Scientist: The binder covers a mostly helical surface of the sulfurtransferase TusA from Alphaproteobacteria, where nonpolar side chains lie among charged and polar ones beside a short loop.

The target is: MKYAVENKEIILDTSGTECPIPVLKARKLSQNLKDGCIVKVIATDPLAEVDFKHYCEQSQYIYLDCKKEKEKFIIRYKFKKKSS

The starting minibinder is: SALDDMKAKARAFMESDDMTARSFRRLMADFRREHPRAYNREIARERRRYPEVHSLFGLEFPFFLRLLALIDQ

In silico complex, binder last:
């Protein structure tokens, strides 16, 4: 699983993948995230915005925004770790 | 049980190196074929939670996320 850190944000690039894969990659990434971190998802599938809103609602994360840059969608949300 | 089998296969899918939209759809088709009663029960549960969703894919995704949550317990 590949990701990077920039400006205290976790960057997950899902370019070239289709629904539901961007969210599933984010779900896999969550196993290594610290509570409260911001995840910045780069996506090329236009359905990713809706999928991540749903994912955040179901997971009780905080959806922040989605911006279109050039030909990509930049989705940001705040990860919340659950007690296990 | 049907649920245990679906959980094991969901775990294997997430651990694979080849997660694609096609392989996800194949996995869902396998669930429906191998465990039709359990699959339909779980999809009906998601349909009650999301009554505005009319596509099967739109319900399979939240079902799959719930399977993953059960694995983490």
């Amino acid at each position: 699983m590949k990701y990077a850190v920039e400006n205290k944000e976790i960057i997950l690039d899902t370019s070239g993948t289709e629904c539901p894969i961007p969210v599933l990659k984010a779900r896999k990434l969550s196993q290594n995230l610290k509570d409260g971190c911001i995840v910045k998802v780069i996506a090329t599938d236009p359905l990713a915005e809706v999928d991540f809103k749903h994912y955040c609602e179901q997971s009780q994360y905080i959806y922040l925004d989605c911006k279109k840059e050039k030909e990509k969608f930049i989705i940001r949300y705040k990860f919340k770790k659950k007690s296990s | 049980s049907a649920l245990d089998d679906m959980k094991a296969k969901a775990r294997a899918f997430m651990e694979s190196d080849d997660m694609t939209a096609r392989s996800f759809r194949r996995l869902m088709a396998d669930f429906r074929r191998e465990h039709p009663r359990a699959y339909n029960r779980e999809i009906a549960r998601e349909r009650r939670r999301y009554p505005e969703v009319h596509s099967l894919f739109g319900l399979e995704f939240p079902f799959f996320l719930r399977l993953l949550a059960l694995i983490d317990q």

How do they meet?

Colleague: Mainly through the binder's fourth helix, with help from the first two. All structures and outcomes here are computed predictions, not measurements. Each candidate is made from the best design so far, the template, and compared with it.

Scientist: Binder Phe24, in helix 2, rests against target Pro20 and Leu24. Is binding tighter, looser or the same with F24L?

Colleague: About the same, by prediction, so the template stays. Leucine keeps the contact with target Pro20 but loses Leu24, suggesting that a smaller nonpolar group can suffice.

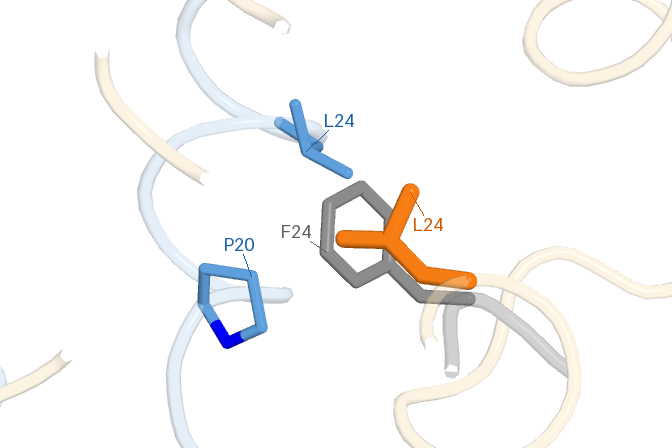
F24L beside target Pro20 and Leu24, with the old side chain gray, the new one orange and target residues blue. Throughout, dashed lines are the polar contacts of just the one model drawn; the text counts only contacts that most of the models share.

Scientist: Binder Met14, in helix 1, touches target Leu24 and makes a backbone hydrogen bond with Lys28. Is M14W good or bad for binding?

Colleague: Bad, the prediction says. The binder has no reliable placement, perhaps because a rigid indole cannot fit where flexible methionine does.

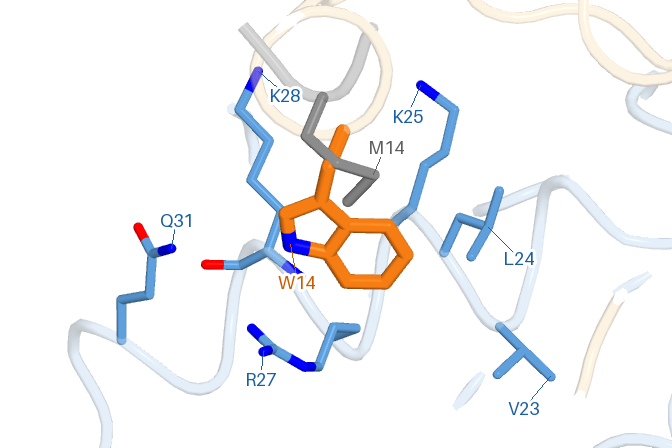
M14W overlaid on the template's pose, near target Leu24, Arg27 and Lys28.

Scientist: Binder Phe57, in helix 4, lies against target Cys19 and Pro20. Would F57M strengthen binding?

Colleague: No, predicted binding stays about the same. Methionine keeps both contacts, though binder Phe61 loses target Leu24. The ring seems dispensable.

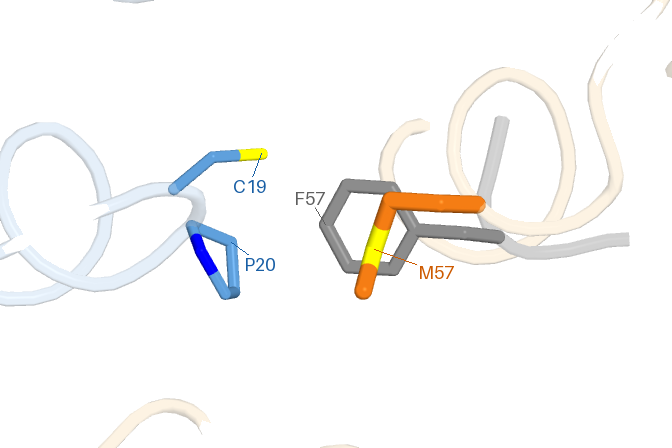
F57M with target Cys19 and Pro20.

Scientist: Binder Phe24 covers target Pro20 and Leu24. In helix 4, Pro62 touches target His54 and has a backbone hydrogen bond with Gln58, while binder Asp72 forms a salt bridge with target Arg27. Should I expect a boost from F24M, P62E and D72E together?

Colleague: No, expect a decline. No dependable pose emerges. Altered packing or a longer acid at the salt bridge might be responsible, but the changes cannot be separated.

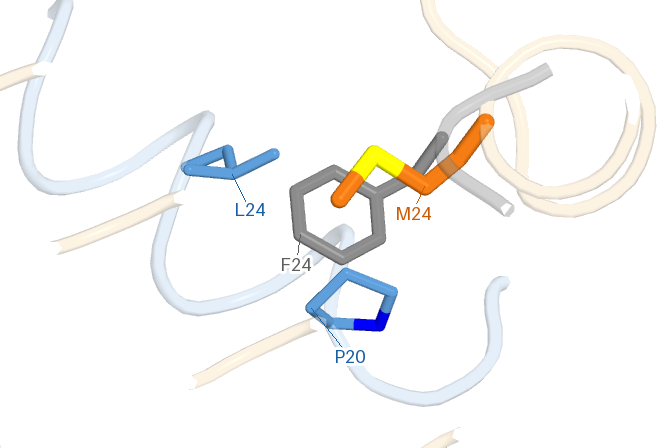
F24M with target Pro20 and Leu24.

Scientist: Binder Arg33 in helix 2, and Tyr39 and Arg41 in helix 3, have no lasting target contact. What happens to affinity with R33K, Y39F and R41K?

Colleague: Predicted affinity holds steady. Binder Leu65 gains target Val23, and binder Phe61 loses target Leu24. The replacements themselves remain off the interface, which probably explains their small effect.

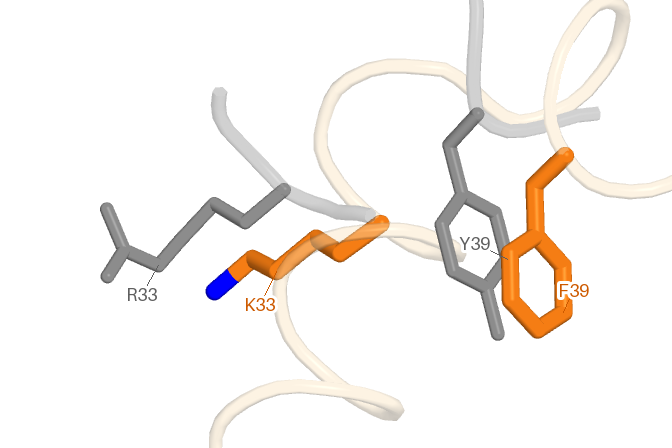
R33K and Y39F, with no target residue near enough to draw.

Scientist: Back to binder Phe57, against target Cys19 and Pro20. What is the verdict on F57N: tighter, looser or the same?

Colleague: The same, roughly, as modelled, so the template keeps phenylalanine. The small, polar asparagine makes no persistent contact, implying that this packing contributes little.

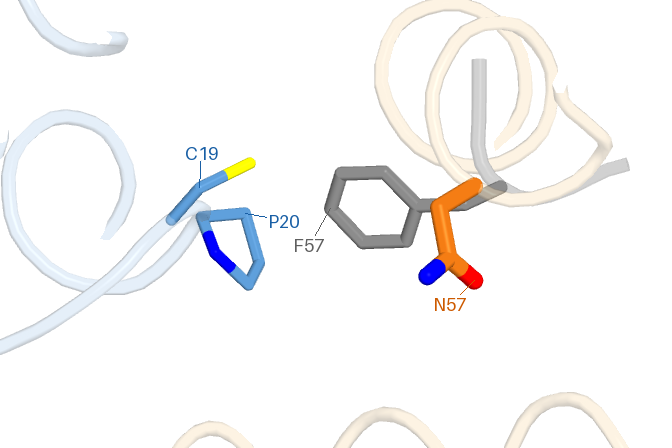
F57N with target Cys19 and Pro20.

Scientist: Binder Met19, in a loop, grazes target Ile21 and Lys25, and binder Asp72 pairs with target Arg27. Are M19K and D72N together good or bad?

Colleague: Very bad for predicted binding, with no trustworthy pose. Asparagine removes the charge behind the salt bridge, and lysine brings a positive charge near target Lys25. Either or both could hurt.

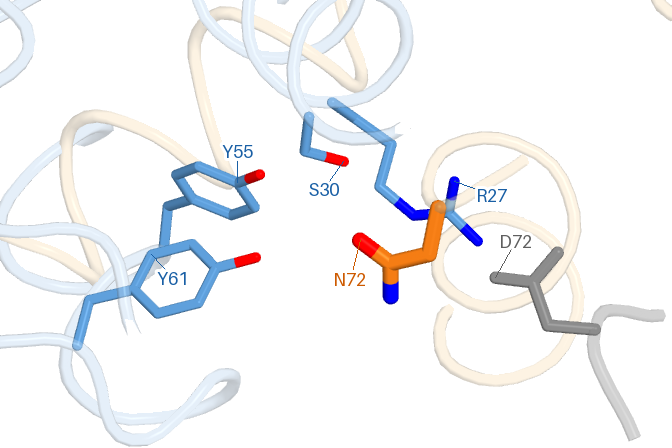
D72N overlaid on the template's pose, near target Arg27, Ser30 and Tyr55.

Scientist: Binder Leu65, in helix 4, nestles against target Tyr55 and Gln58. Would binding get stronger with L65K?

Colleague: No, it is predicted to weaken, and the placement becomes uncertain. Burying a charge where leucine meets the tyrosine ring is probably costly.

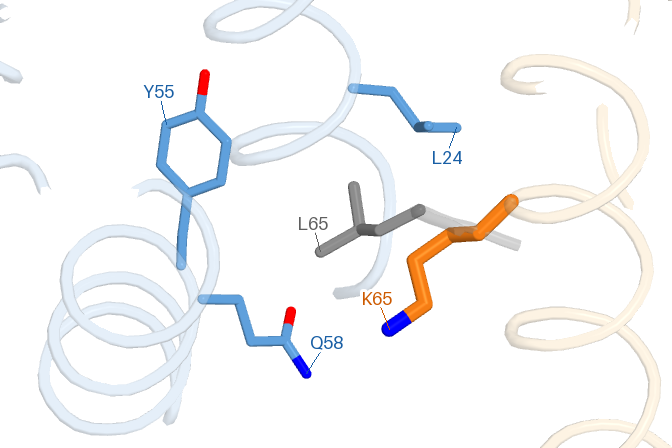
L65K with target Leu24, Tyr55 and Gln58.

Scientist: Binder Lys7 in helix 1 and Glu60 in helix 4 lack stable target contacts, while Ala69, also in helix 4, just brushes target Arg27. Should I expect K7L, E60D and A69Q to boost binding?

Colleague: Yes, a boost is predicted, and this candidate becomes the template. Gln69 lies against target Gln58 and hydrogen-bonds to its backbone. Meanwhile binder Phe57 loses target Cys19 and Pro20, and binder Phe61 loses target Leu24. Glutamine's longer polar reach is a plausible cause of the gain, though the other changes may contribute.

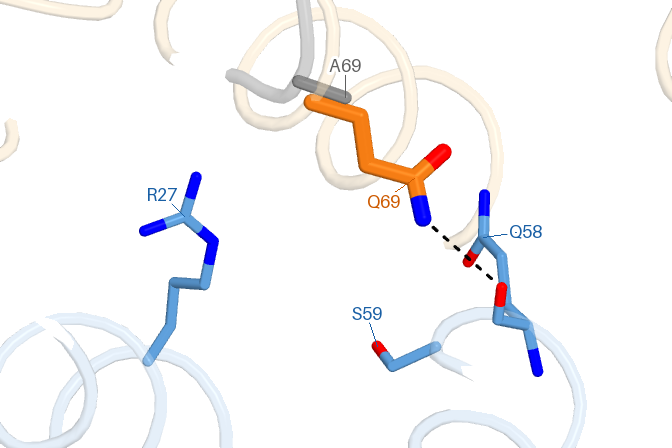
A69Q with target Arg27, Gln58 and Ser59.

Scientist: In this template, binder Pro62 only skims target Gln58. What does P62L do to affinity?

Colleague: Computed affinity rises sharply, making this the template. Leucine settles against target His54, and binder Phe57 regains target Cys19. Leucine probably covers the histidine ring better, and it restores a backbone amide hydrogen that may steady helix 4.

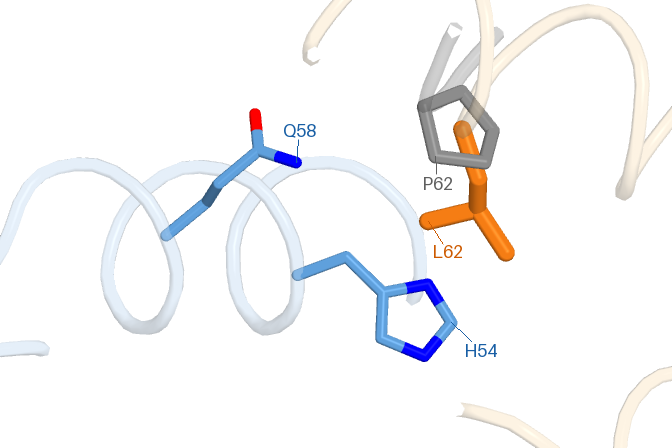
P62L with target His54 and Gln58.

Scientist: Binder Arg22, in helix 2, has no regular target partner, and Phe57 sits against target Cys19 and Pro20. Tighter, looser or the same with R22K and F57N?

Colleague: Tighter, by prediction, and both enter the template. Neither new residue holds a target contact, but binder Phe24 gains packing against target Leu24. F57N alone is neutral in the starting design, so the benefit could come from R22K, the pairing or the changed background. The contacts don't settle it.

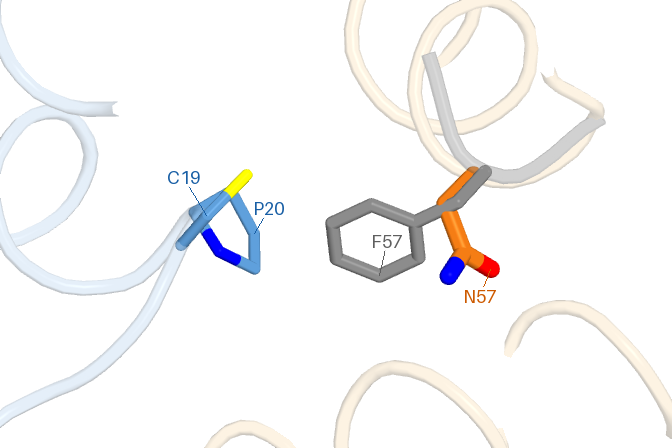
F57N near target Cys19 and Pro20.

Scientist: Binder Met19 now lies against target Leu24 and Lys25, and its loop neighbour Thr20 grazes target Ile21. Binder Phe64, in helix 4, also covers target Leu24. Good or bad: M19Q, T20L and F64L?

Colleague: Very bad, as computed, and no convincing pose remains. Two nonpolar contacts with target Leu24 change at once, which may leave it poorly covered, though T20L could also matter.

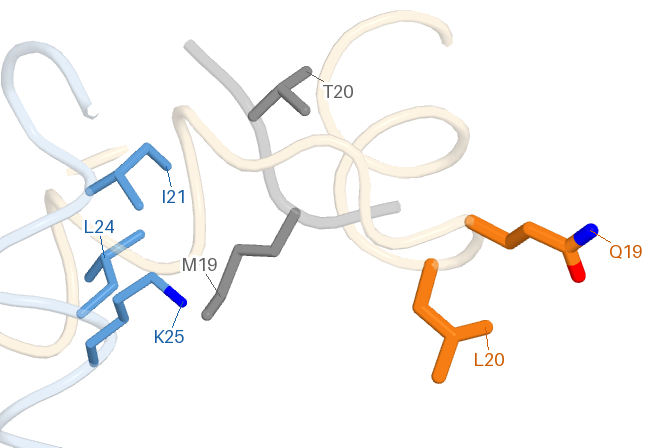
M19Q and T20L overlaid on the template's pose, near target Ile21, Leu24 and Lys25.

Scientist: Along helix 4, binder Leu62 meets target His54, Leu65 meets target Tyr55 and Gln58, and Leu68 meets target Arg27. Would a binder carrying L62Y, L65I and L68P bind more strongly?

Colleague: No, it is expected to weaken greatly. Tyr62 touches and hydrogen-bonds to target His54. Ile65 touches target Arg27 and Gln58, with a backbone hydrogen bond to the arginine, which Pro68 also touches. Binder Met14 and Phe61 gain packing too. However, position 65 leaves target Tyr55, the Asp72 salt bridge breaks, and binder Tyr50 loses its hydrogen bond to target Gln58. Proline may distort the helix, but its effect isn't isolated.

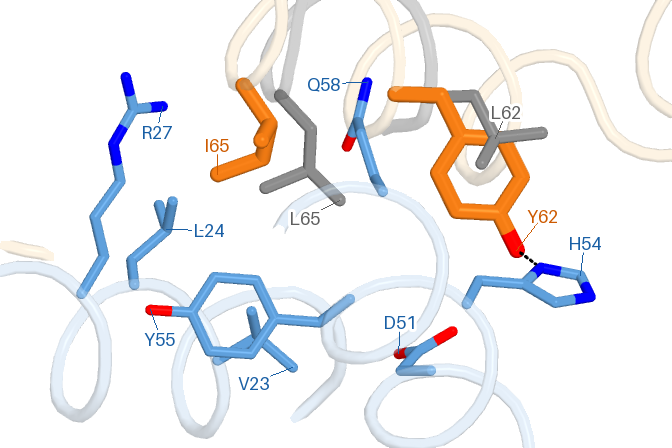
L65I and L62Y with target Arg27, His54, Tyr55 and Gln58.

Scientist: Take binder Leu65 alone, against target Tyr55 and Gln58. Should I expect a boost from L65H?

Colleague: No, expect a steep decline. Histidine keeps both contacts and hydrogen-bonds to target Gln58, while binder Tyr50 loses its bond to that residue. Together with L65K, this suggests that the site prefers leucine's nonpolar surface to a polar group, even one that finds a partner.

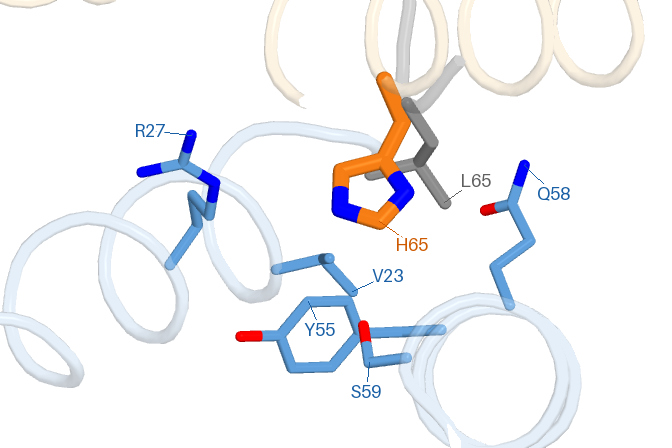
L65H with target Val23, Tyr55 and Gln58.

Scientist: Binder Phe24 covers target Pro20 and Leu24, and binder Leu68 leans on target Arg27. What happens to affinity with F24Q and L68Q?

Colleague: Predicted affinity falls a long way, and the binder finds no reliable pose. Both changes put polar amides where nonpolar groups pack, which probably costs hydrophobic burial. Their shares are unknown.

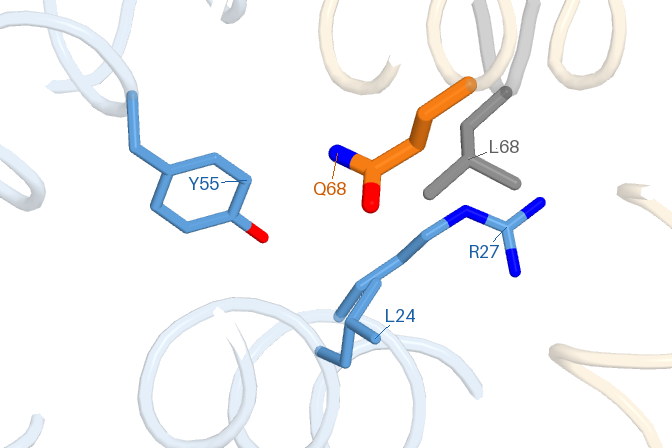
L68Q with target Leu24, Arg27 and Tyr55.

Scientist: The binder's own His54 sits in a loop without sustained target contact. Is H54K tighter, looser or the same?

Colleague: About the same in predicted binding, so the template stands. Lysine finds no steady partner either, presumably why the added charge matters little.

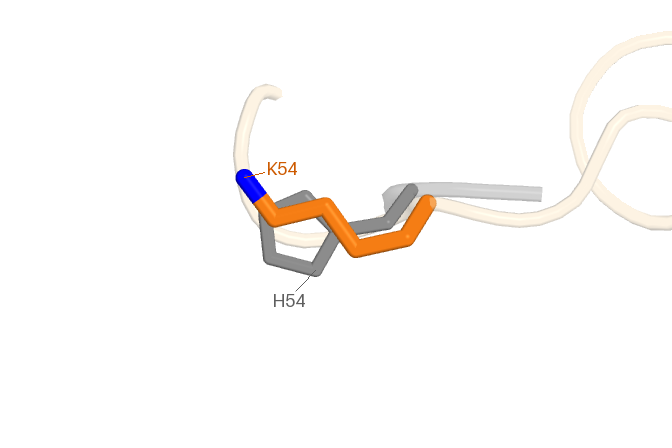
Binder H54K, with no target residue close enough to show.

Scientist: Binder His35, in a loop, and Arg41 have no steady target partners, while Ile71, in helix 4, brushes target Arg27. Are H35N, R41K and I71M good or bad?

Colleague: Neither, by prediction, and they aren't kept. None of the new residues engages the target consistently. Binder Met14 and Met19 gain packing against target Lys28, apparently without net benefit.

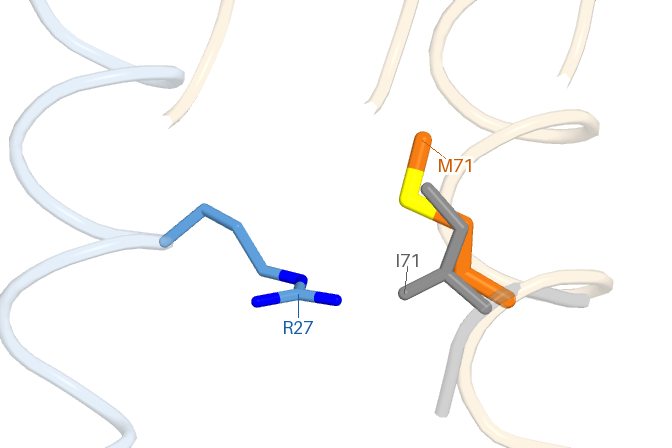
I71M with target Arg27.

Scientist: Which design is best overall?

Colleague: The one carrying K7L, R22K, F57N, E60D, P62L and A69Q. It is predicted to bind far better than the start, and its interface is modelled with confidence.

Its sequence is: SALDDMLAKARAFMESDDMTAKSFRRLMADFRREHPRAYNREIARERRRYPEVHSLNGLDFLFFLRLLQLIDQ

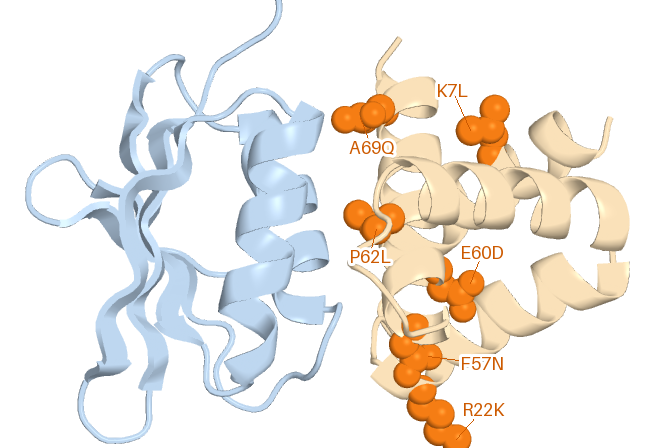
The final complex, with the target pale blue, the binder pale orange and side chains that differ from the start as orange spheres.

Scientist: So what does this target want from a binder?

Colleague: The predictions favor nonpolar cover over target Pro20, Val23 and Leu24, supplied by binder Met14, Met19, Phe24, Phe61 and Phe64, with leucine tolerated at binder position 24. They also favor leucines along helix 4: Leu62 against target His54, the clearest single gain, Leu65 against target Tyr55 and Gln58, and Leu68 against target Arg27.

Around that packing, the favored design has binder Asp72 pairing with target Arg27, and binder Tyr50 and Gln69 hydrogen-bonding to target Gln58, though none is changed on its own. Binder position 57 needs no ring.

The predictions argue against tryptophan at binder position 14 and lysine or histidine at 65. Less certainly, because the changes come in groups, they discourage polar residues at 19, 24 and 68, proline at 68, a smaller side chain at 64, and removing the negative charge at 72.